Designing an antibody Fv against a Lichenibacterium DUF1488 family protein

This site on a DUF1488 family protein from Lichenibacterium mixes nonpolar helical surface with closely spaced acidic and basic side chains. A binder has to cover the nonpolar parts without stranding the neighboring charges away from water. Every complex here is a model, and every outcome is a prediction drawn from it.

Target sequence: MPLKPTRLPAEEERFEVRFIMREGEEEVDCFVDESAIEDLDGGEDDALVERFGRHRALFEAIASWLHDEGEIPRVELHHVVQFRER

Starting Fv: VH: QVQLVQSGAEVKKPGASVKVSCKASGYTSTTAVIHWVRQAPGQRLEWMGWIILYFDVERYSQKFQDRVTITRDTSTTTAYMELSSLRSEDTAVYYCALRELYFIGSYSTIWGQGTMVTVSS VL: DIVMTQSPDSLAVSLGERATINCKSSQSLYFPFFGKNFLAWYQQKPGQPPNLLIYWASKRASGVPDRFSGSGSGTDFTLTISSLQAEDVAVYYCHQDVQLPHTFGGGTKVEIK

Co-folded model of the target and the binder:
């Protein structure tokens, strides 16, 4: 079942951002690692979660794609590359 | 800046295989993708597939999927394209091209010099 | 597959005059998650590899002269050479990389009139 966006705020962790998506009625933890965000967003003075937020729709699409493939929805830099080149 | 150096021209008979190399010299990042594109004489460019140089993930054009294998060797920063069951219509210049994803959505594309593969009976 | 159709097949333009090349795709090249049209223009001279001129429909690649510009969105795109120079004699290709297989146009040969 594809993941759907939520309006829940993302949370910054040490080297990643955690955000919640929905599979039907179930909440699913999703993640984007720091390197993926840093490669896409050059606002280095901003908090990692704010940088994530500027690209949230992209990271949500990738997380859903990983989930559909049966993988943990943890977005890494090479997933962004694969998604770009798909 | 990165440079791509391809292996030399090859002459093959129908039914043989060819393996073309593409060595990246200079710095590449983990976002580096090598694309393989061919061009038959007087024809348009034709995309064959790509490989992520540092993660061994590849995709193929469905047209070539049964005959092409794209591989890489990270220790030498080299990508390979092997085309099997060669036919005369496979006569073309084979290019590798490197694309890197840079932050803020910038891209670069750098091409190898090309490798002429001639298939003749 | 996304079919890329260029027009004209060839054109002759006087030095210093404008050259205009059109490219149409059979499907939209807009990729919403990146907010870009995944359309590039390449220049190719005889015996040489292609050289990137324009990416994302309108962004000029590094080192490309100002006389080259790209425009359009969705399915209709244009490459303009505002003041043709002798070194601009080449074949020009449009290219999409919004979906696999990535595909190229048939090319437009530009010559000096």

Binder residues carry HC or LC for the heavy or light chain, and all other residues belong to the target. Numbering is sequential along each chain and follows no antibody scheme.

In the starting model, the first two HC loops lie against the target's L77, H78, V81 and Q82, while the third reaches D39 and L40. Phenylalanines in the first LC loop cover A57, L58, A61, F83 and R84. Both chains converge on E85, and the third LC loop meets the terminal R86. This design is the first lead.

Step 1. HC I to Q at position 104, with LC V to N at position 98, is computed to be neutral. Both side chains at HC 104 only graze the target's D39 to G42 stretch. LC N98 lacks the backbone hydrogen bond that valine makes with R86, while an unfavorable approach of LC D97 to E85 disappears. These small changes may cancel, and the current lead stays.

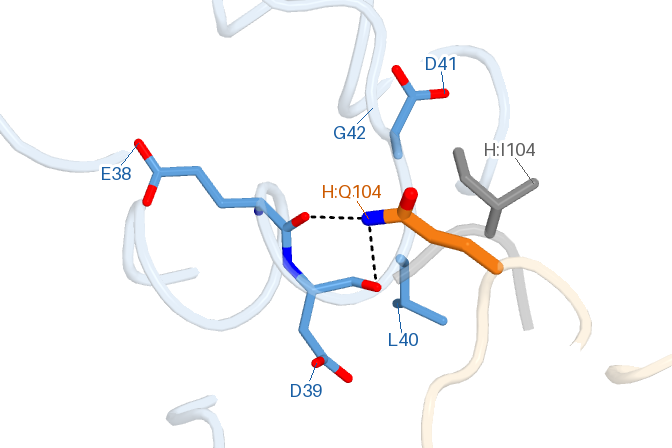
HC I to Q at position 104 beside target E38 to G42, with the old side chain gray, the new one orange and the target's residues blue. Only one of the repeated predictions is pictured each time, with dashes for its possible hydrogen bonds; some don't hold up in repeat predictions, and the text doesn't count them.

Step 2. LC F to L at both positions 31 and 34 underperforms badly in silico. In the current lead, LC F31 rests on the target's F83 and R86, and LC F34 on L58, F83 and R84. The edited binder cannot be placed reliably, so there are no new contacts to read. Leucine probably cannot replace a flat ring against these aromatic and arginine side chains at one or both positions. Both phenylalanines stay.

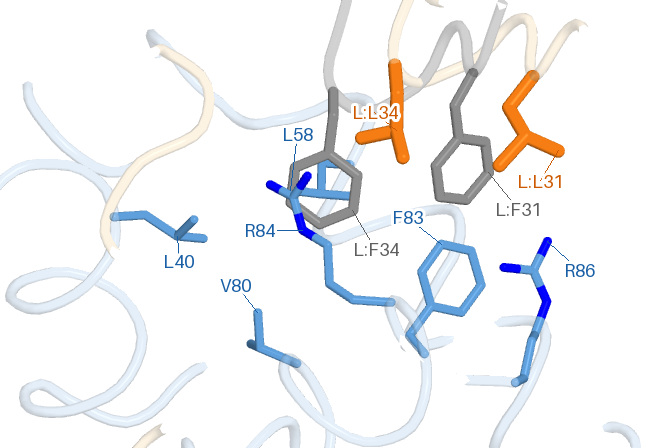
LC F to L at positions 31 and 34, with target L58, F83, R84 and R86.

Step 3. HC I to M at position 52 is computed to be favorable. Isoleucine in this second-loop position touches the target's V81 and Q82, and methionine keeps both while adding H78. The longer, unbranched side chain seems to follow the helix face better. HC F103 loses D39 and LC L100 loses a backbone hydrogen bond to R86, but the design still becomes the current lead.

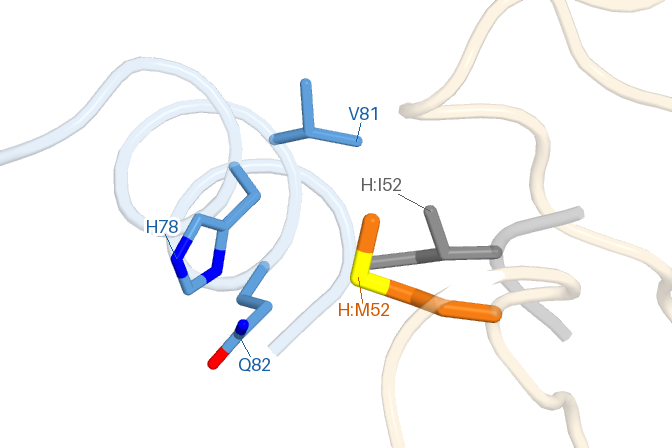
HC I to M at position 52, with target H78, V81 and Q82.

Step 4. On its own, LC V to N at position 98 performs on a par with the current lead in silico. Asparagine retains the backbone hydrogen bond to the target's R86 and adds another through its amide. A bond to an exposed terminal residue may gain little over hydration, and the edit is not kept.

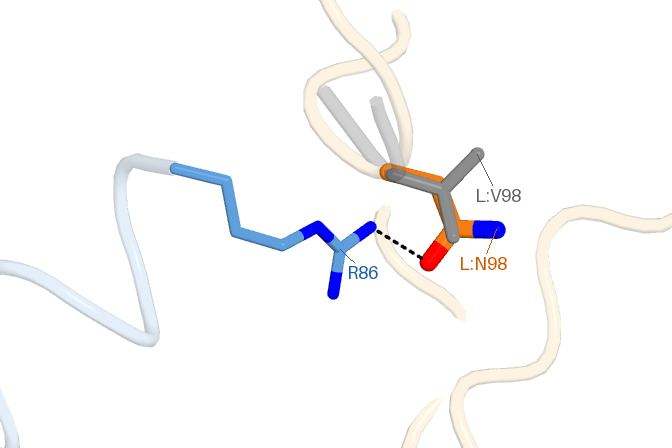
LC V to N at position 98, with target R86.

Step 5. Pairing HC W to N at position 50 with LC F to W at position 31 is computed to be unfavorable. HC W50 lies against the target's E85 and R86 and hydrogen bonds to the E85 backbone, whereas asparagine hardly reaches E85. LC W31 contacts R84 in place of F83 and R86, and LC V98 and LC H102 lose hydrogen bonds. Either edit could be loosening the hold on the target's tail, and neither is retained.

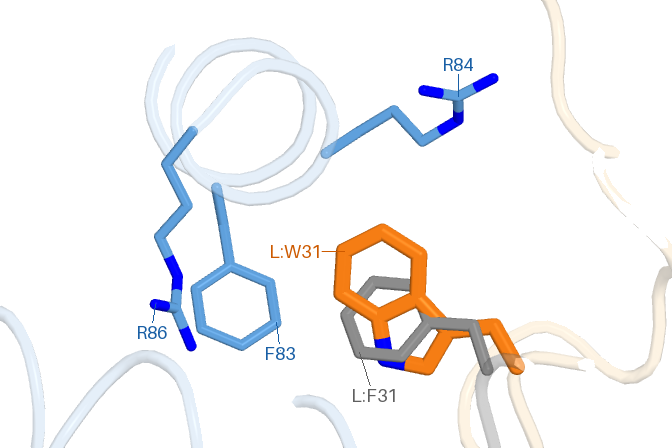
LC F to W at position 31, with target F83, R84 and R86.

Step 6. Reverting HC M to I at position 52, along with HC V to I at position 57, underperforms in silico. HC I52 touches only the target's V81, giving up H78 and Q82. HC I57 adds H78 to its existing Q82 contact, but this does not appear to compensate. The result agrees with step 3, although the second edit may share the blame. The current lead stands.

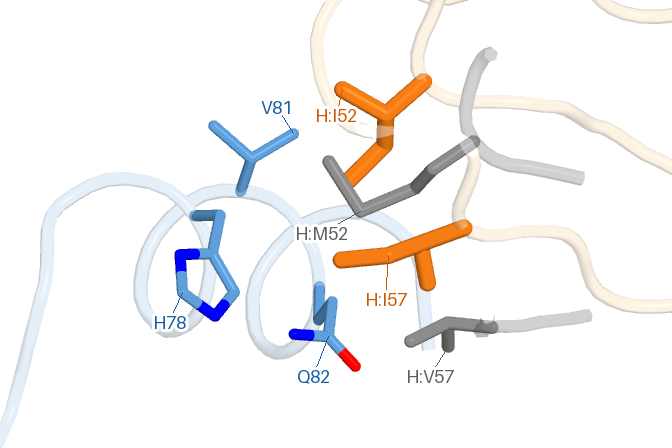
HC M to I at position 52 and V to I at position 57, with target H78, V81 and Q82.

Step 7. HC T to V at position 31, with HC I to Q at position 104, outperforms the current lead in silico. Valine meets the same target residues as threonine, L77, H78 and V81, but replaces a hydroxyl with a methyl on a largely nonpolar patch. At HC 104, packing against D39 gives way to a hydrogen bond between the two backbones. Glutamine brought no evident gain in step 1, which hints at valine, but neither edit is tested alone. Both are carried forward.

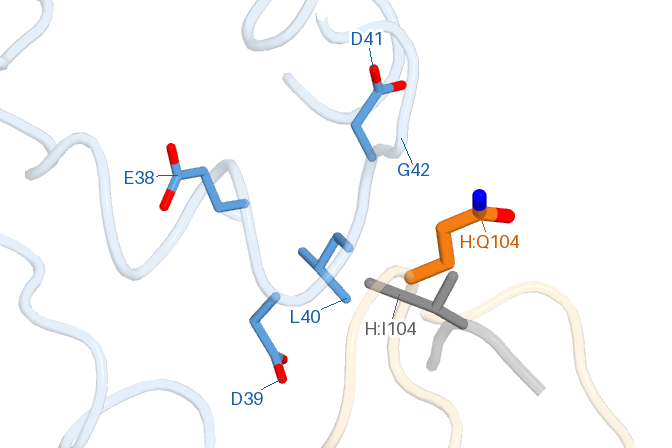
HC I to Q at position 104, with target E38 to G42.

Step 8. The combination of HC L to Y at position 101 and LC V to N at position 98 is computed to be favorable. Leucine in the third HC loop touches only the target's V81, while tyrosine spans V81, R84 and E85 and hydrogen bonds to E85. LC N98 forms backbone and side-chain hydrogen bonds to R86, which valine only brushes in this background. HC Q104 also gains a bond to the L40 backbone. Since asparagine alone was neutral on an earlier lead, tyrosine is the likelier contributor. The current lead now carries both.

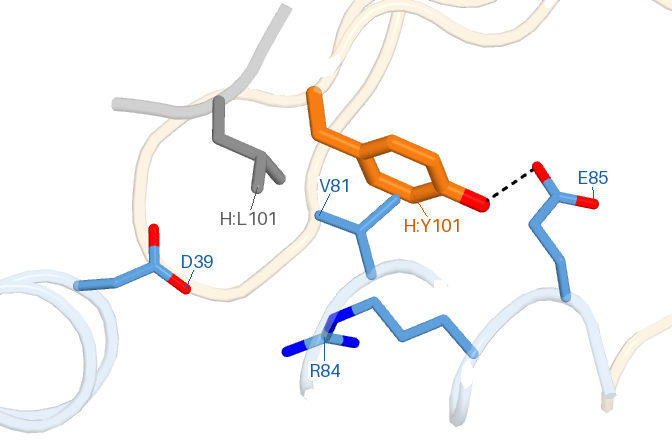
HC L to Y at position 101, with target D39, V81, R84 and E85.

Step 9. HC F to L at position 55 is computed to be strongly unfavorable. Both side chains touch the target's H78, and the only contact lost is between HC V33 and E85. An aromatic ring may suit the histidine better, but the contacts do not explain so large a drop. Phenylalanine stays.

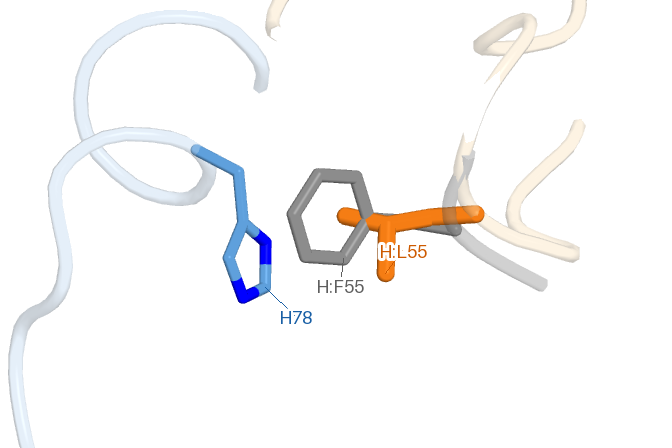
HC F to L at position 55, with target H78.

Step 10. With HC F to S at position 55 and LC F to Y at position 33, the design underperforms in silico and is set aside. Serine makes no lasting contact with the target, leaving H78 without its aromatic partner. LC Y33 keeps A57, L58 and A61 and adds F83. The penalty is milder than in step 9, so side-chain size at HC 55 is not the whole story, unless the tyrosine offsets part of the loss.

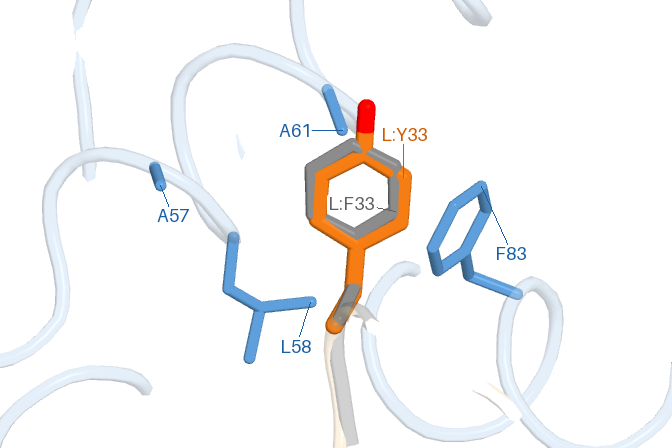
LC F to Y at position 33, with target A57, L58, A61 and F83.

Step 11. HC Y to F at position 101, together with LC F to R at position 34, is computed to be unfavorable. HC F101 still covers the target's V81, R84 and E85 but has no hydroxyl to bond with E85. LC R34 keeps only L58, losing V80, F83 and R84, and brings a positive charge to a mostly nonpolar patch beside an arginine. Both are plausible costs, and the current lead is unchanged.

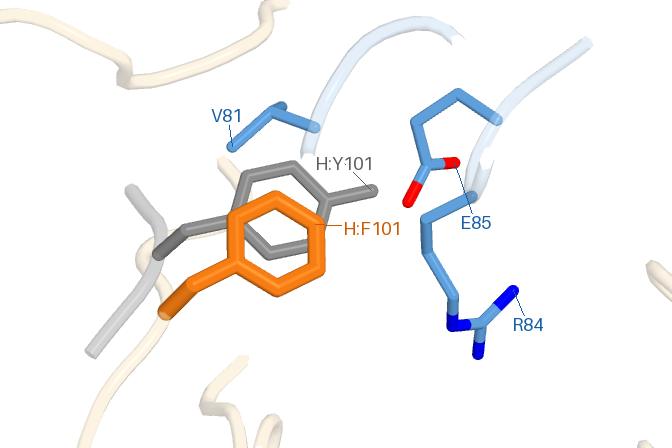
HC Y to F at position 101, with target V81, R84 and E85.

Step 12. LC F to L at position 33 plus LC F to G at position 38 underperforms in silico. Leucine holds the target's A57 and L58 and trades A61 for F83. Glycine removes the ring that lies against R84 and offers nothing in its place, which looks like the larger loss. HC Q104 also lets go of L40. Neither edit goes forward.

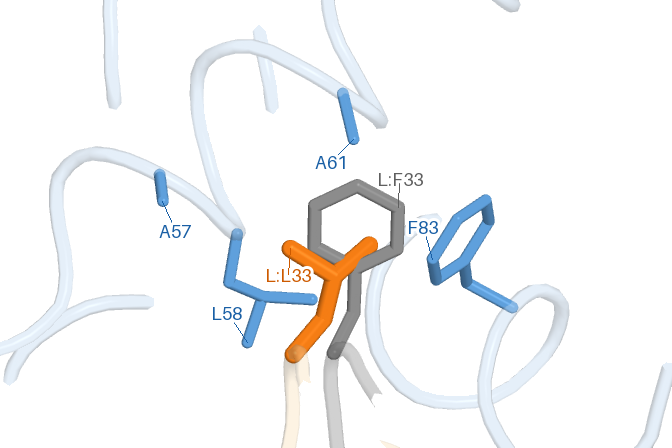
LC F to L at position 33, with target A57, L58, A61 and F83.

Step 13. The single edit HC R to H at position 59 is computed to be unfavorable. Arginine only skims the target's W65 and Q82, and histidine has no persistent contact. Elsewhere, HC Q104 loses L40, LC F31 loses R86, and HC R99 comes close to the like-charged R84. The effect may be indirect, since the local contacts explain little. Arginine is retained.

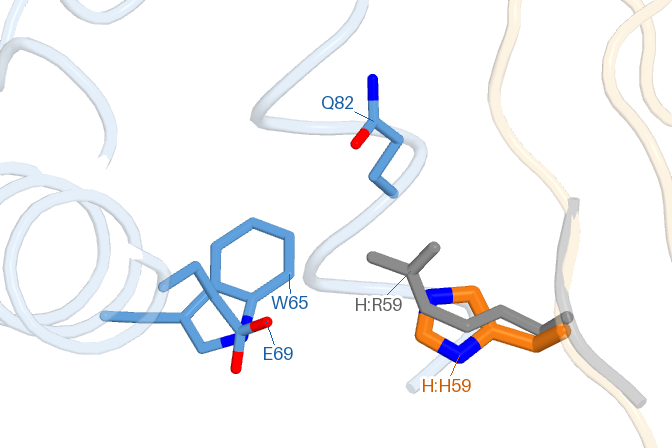
HC R to H at position 59, with target W65, E69 and Q82.

Step 14. HC F to K at position 103, with LC F to L at position 33, is computed to be roughly neutral. Lysine gives up packing on the target's D39 and G42 and only brushes the acidic D39 and E44. LC L33 again touches A57, L58 and F83. Unless the edits offset each other, neither ring is essential, which points toward LC G38 as the problem in step 12. The current lead remains.

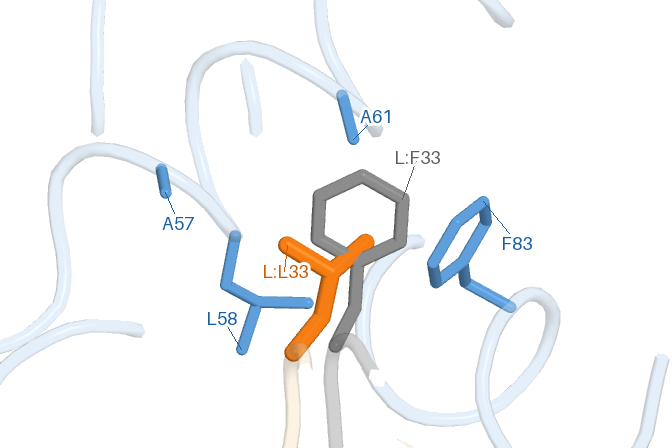
LC F to L at position 33, with target A57, L58, A61 and F83.

Step 15. HC V to S at position 31 and HC R to S at position 99 together underperform by a wide margin in silico. HC S31 keeps the target's L77 but loses H78 and V81. HC S99 cannot form arginine's salt bridge to E85, and HC V33 and HC H35 lose that glutamate too. Stripping partners from E85 is a likely cost, though it cannot be separated from the lost packing. Both edits are dropped.

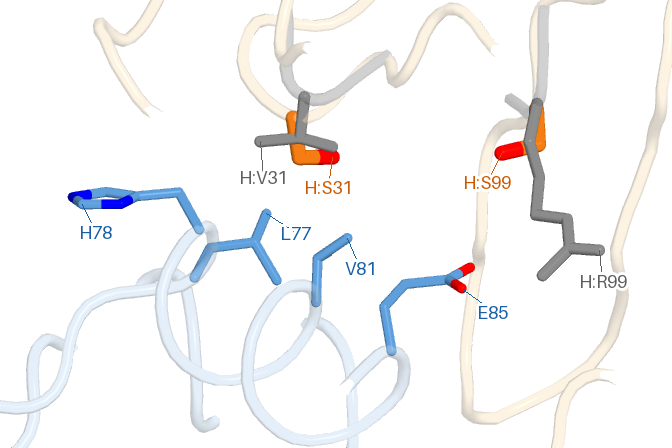
HC V to S at position 31 and R to S at position 99, with target L77, H78, V81 and E85.

The best design overall comes from step 8 and carries HC V31, M52, Y101 and Q104 with LC N98. It far outperforms the starting Fv in silico, although confidence in its modeled interface is only moderate.

Final Fv: VH: QVQLVQSGAEVKKPGASVKVSCKASGYTSTVAVIHWVRQAPGQRLEWMGWIMLYFDVERYSQKFQDRVTITRDTSTTTAYMELSSLRSEDTAVYYCALREYYFQGSYSTIWGQGTMVTVSS VL: DIVMTQSPDSLAVSLGERATINCKSSQSLYFPFFGKNFLAWYQQKPGQPPNLLIYWASKRASGVPDRFSGSGSGTDFTLTISSLQAEDVAVYYCHQDNQLPHTFGGGTKVEIK

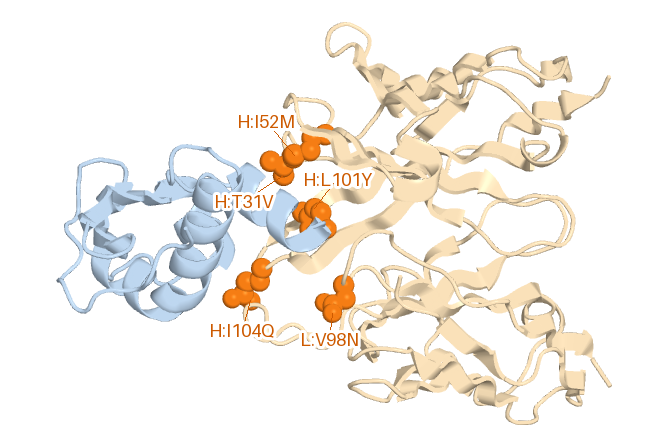
The whole final complex, with the target pale blue, the binder pale orange and side chains that differ from the start as orange spheres.

The predictions favor close, largely nonpolar cover for the target's L77, H78, V81 and Q82. Methionine at HC 52 and phenylalanine at HC 55 have direct support, while valine at HC 31 is supported only in combination. Around E85 they favor a positive charge and hydrogen-bond donors, supplied by HC R99, HC Y101, HC H35 and LC H102, with HC W50 alongside. For L58, F83, R84 and R86, the favored designs keep phenylalanines at LC 31, 34 and 38, though these are tested only in paired edits.

The edges appear more forgiving: LC 33 and HC 103 tolerate joint replacement, and polar residues at HC 104 and LC 98 fit without a demonstrated benefit of their own. The predictions argue against shrinking the central aromatics, putting a charge at LC 34, or removing the partners of E85. They also favor keeping HC R59, a reminder that a residue with little direct contact can still matter.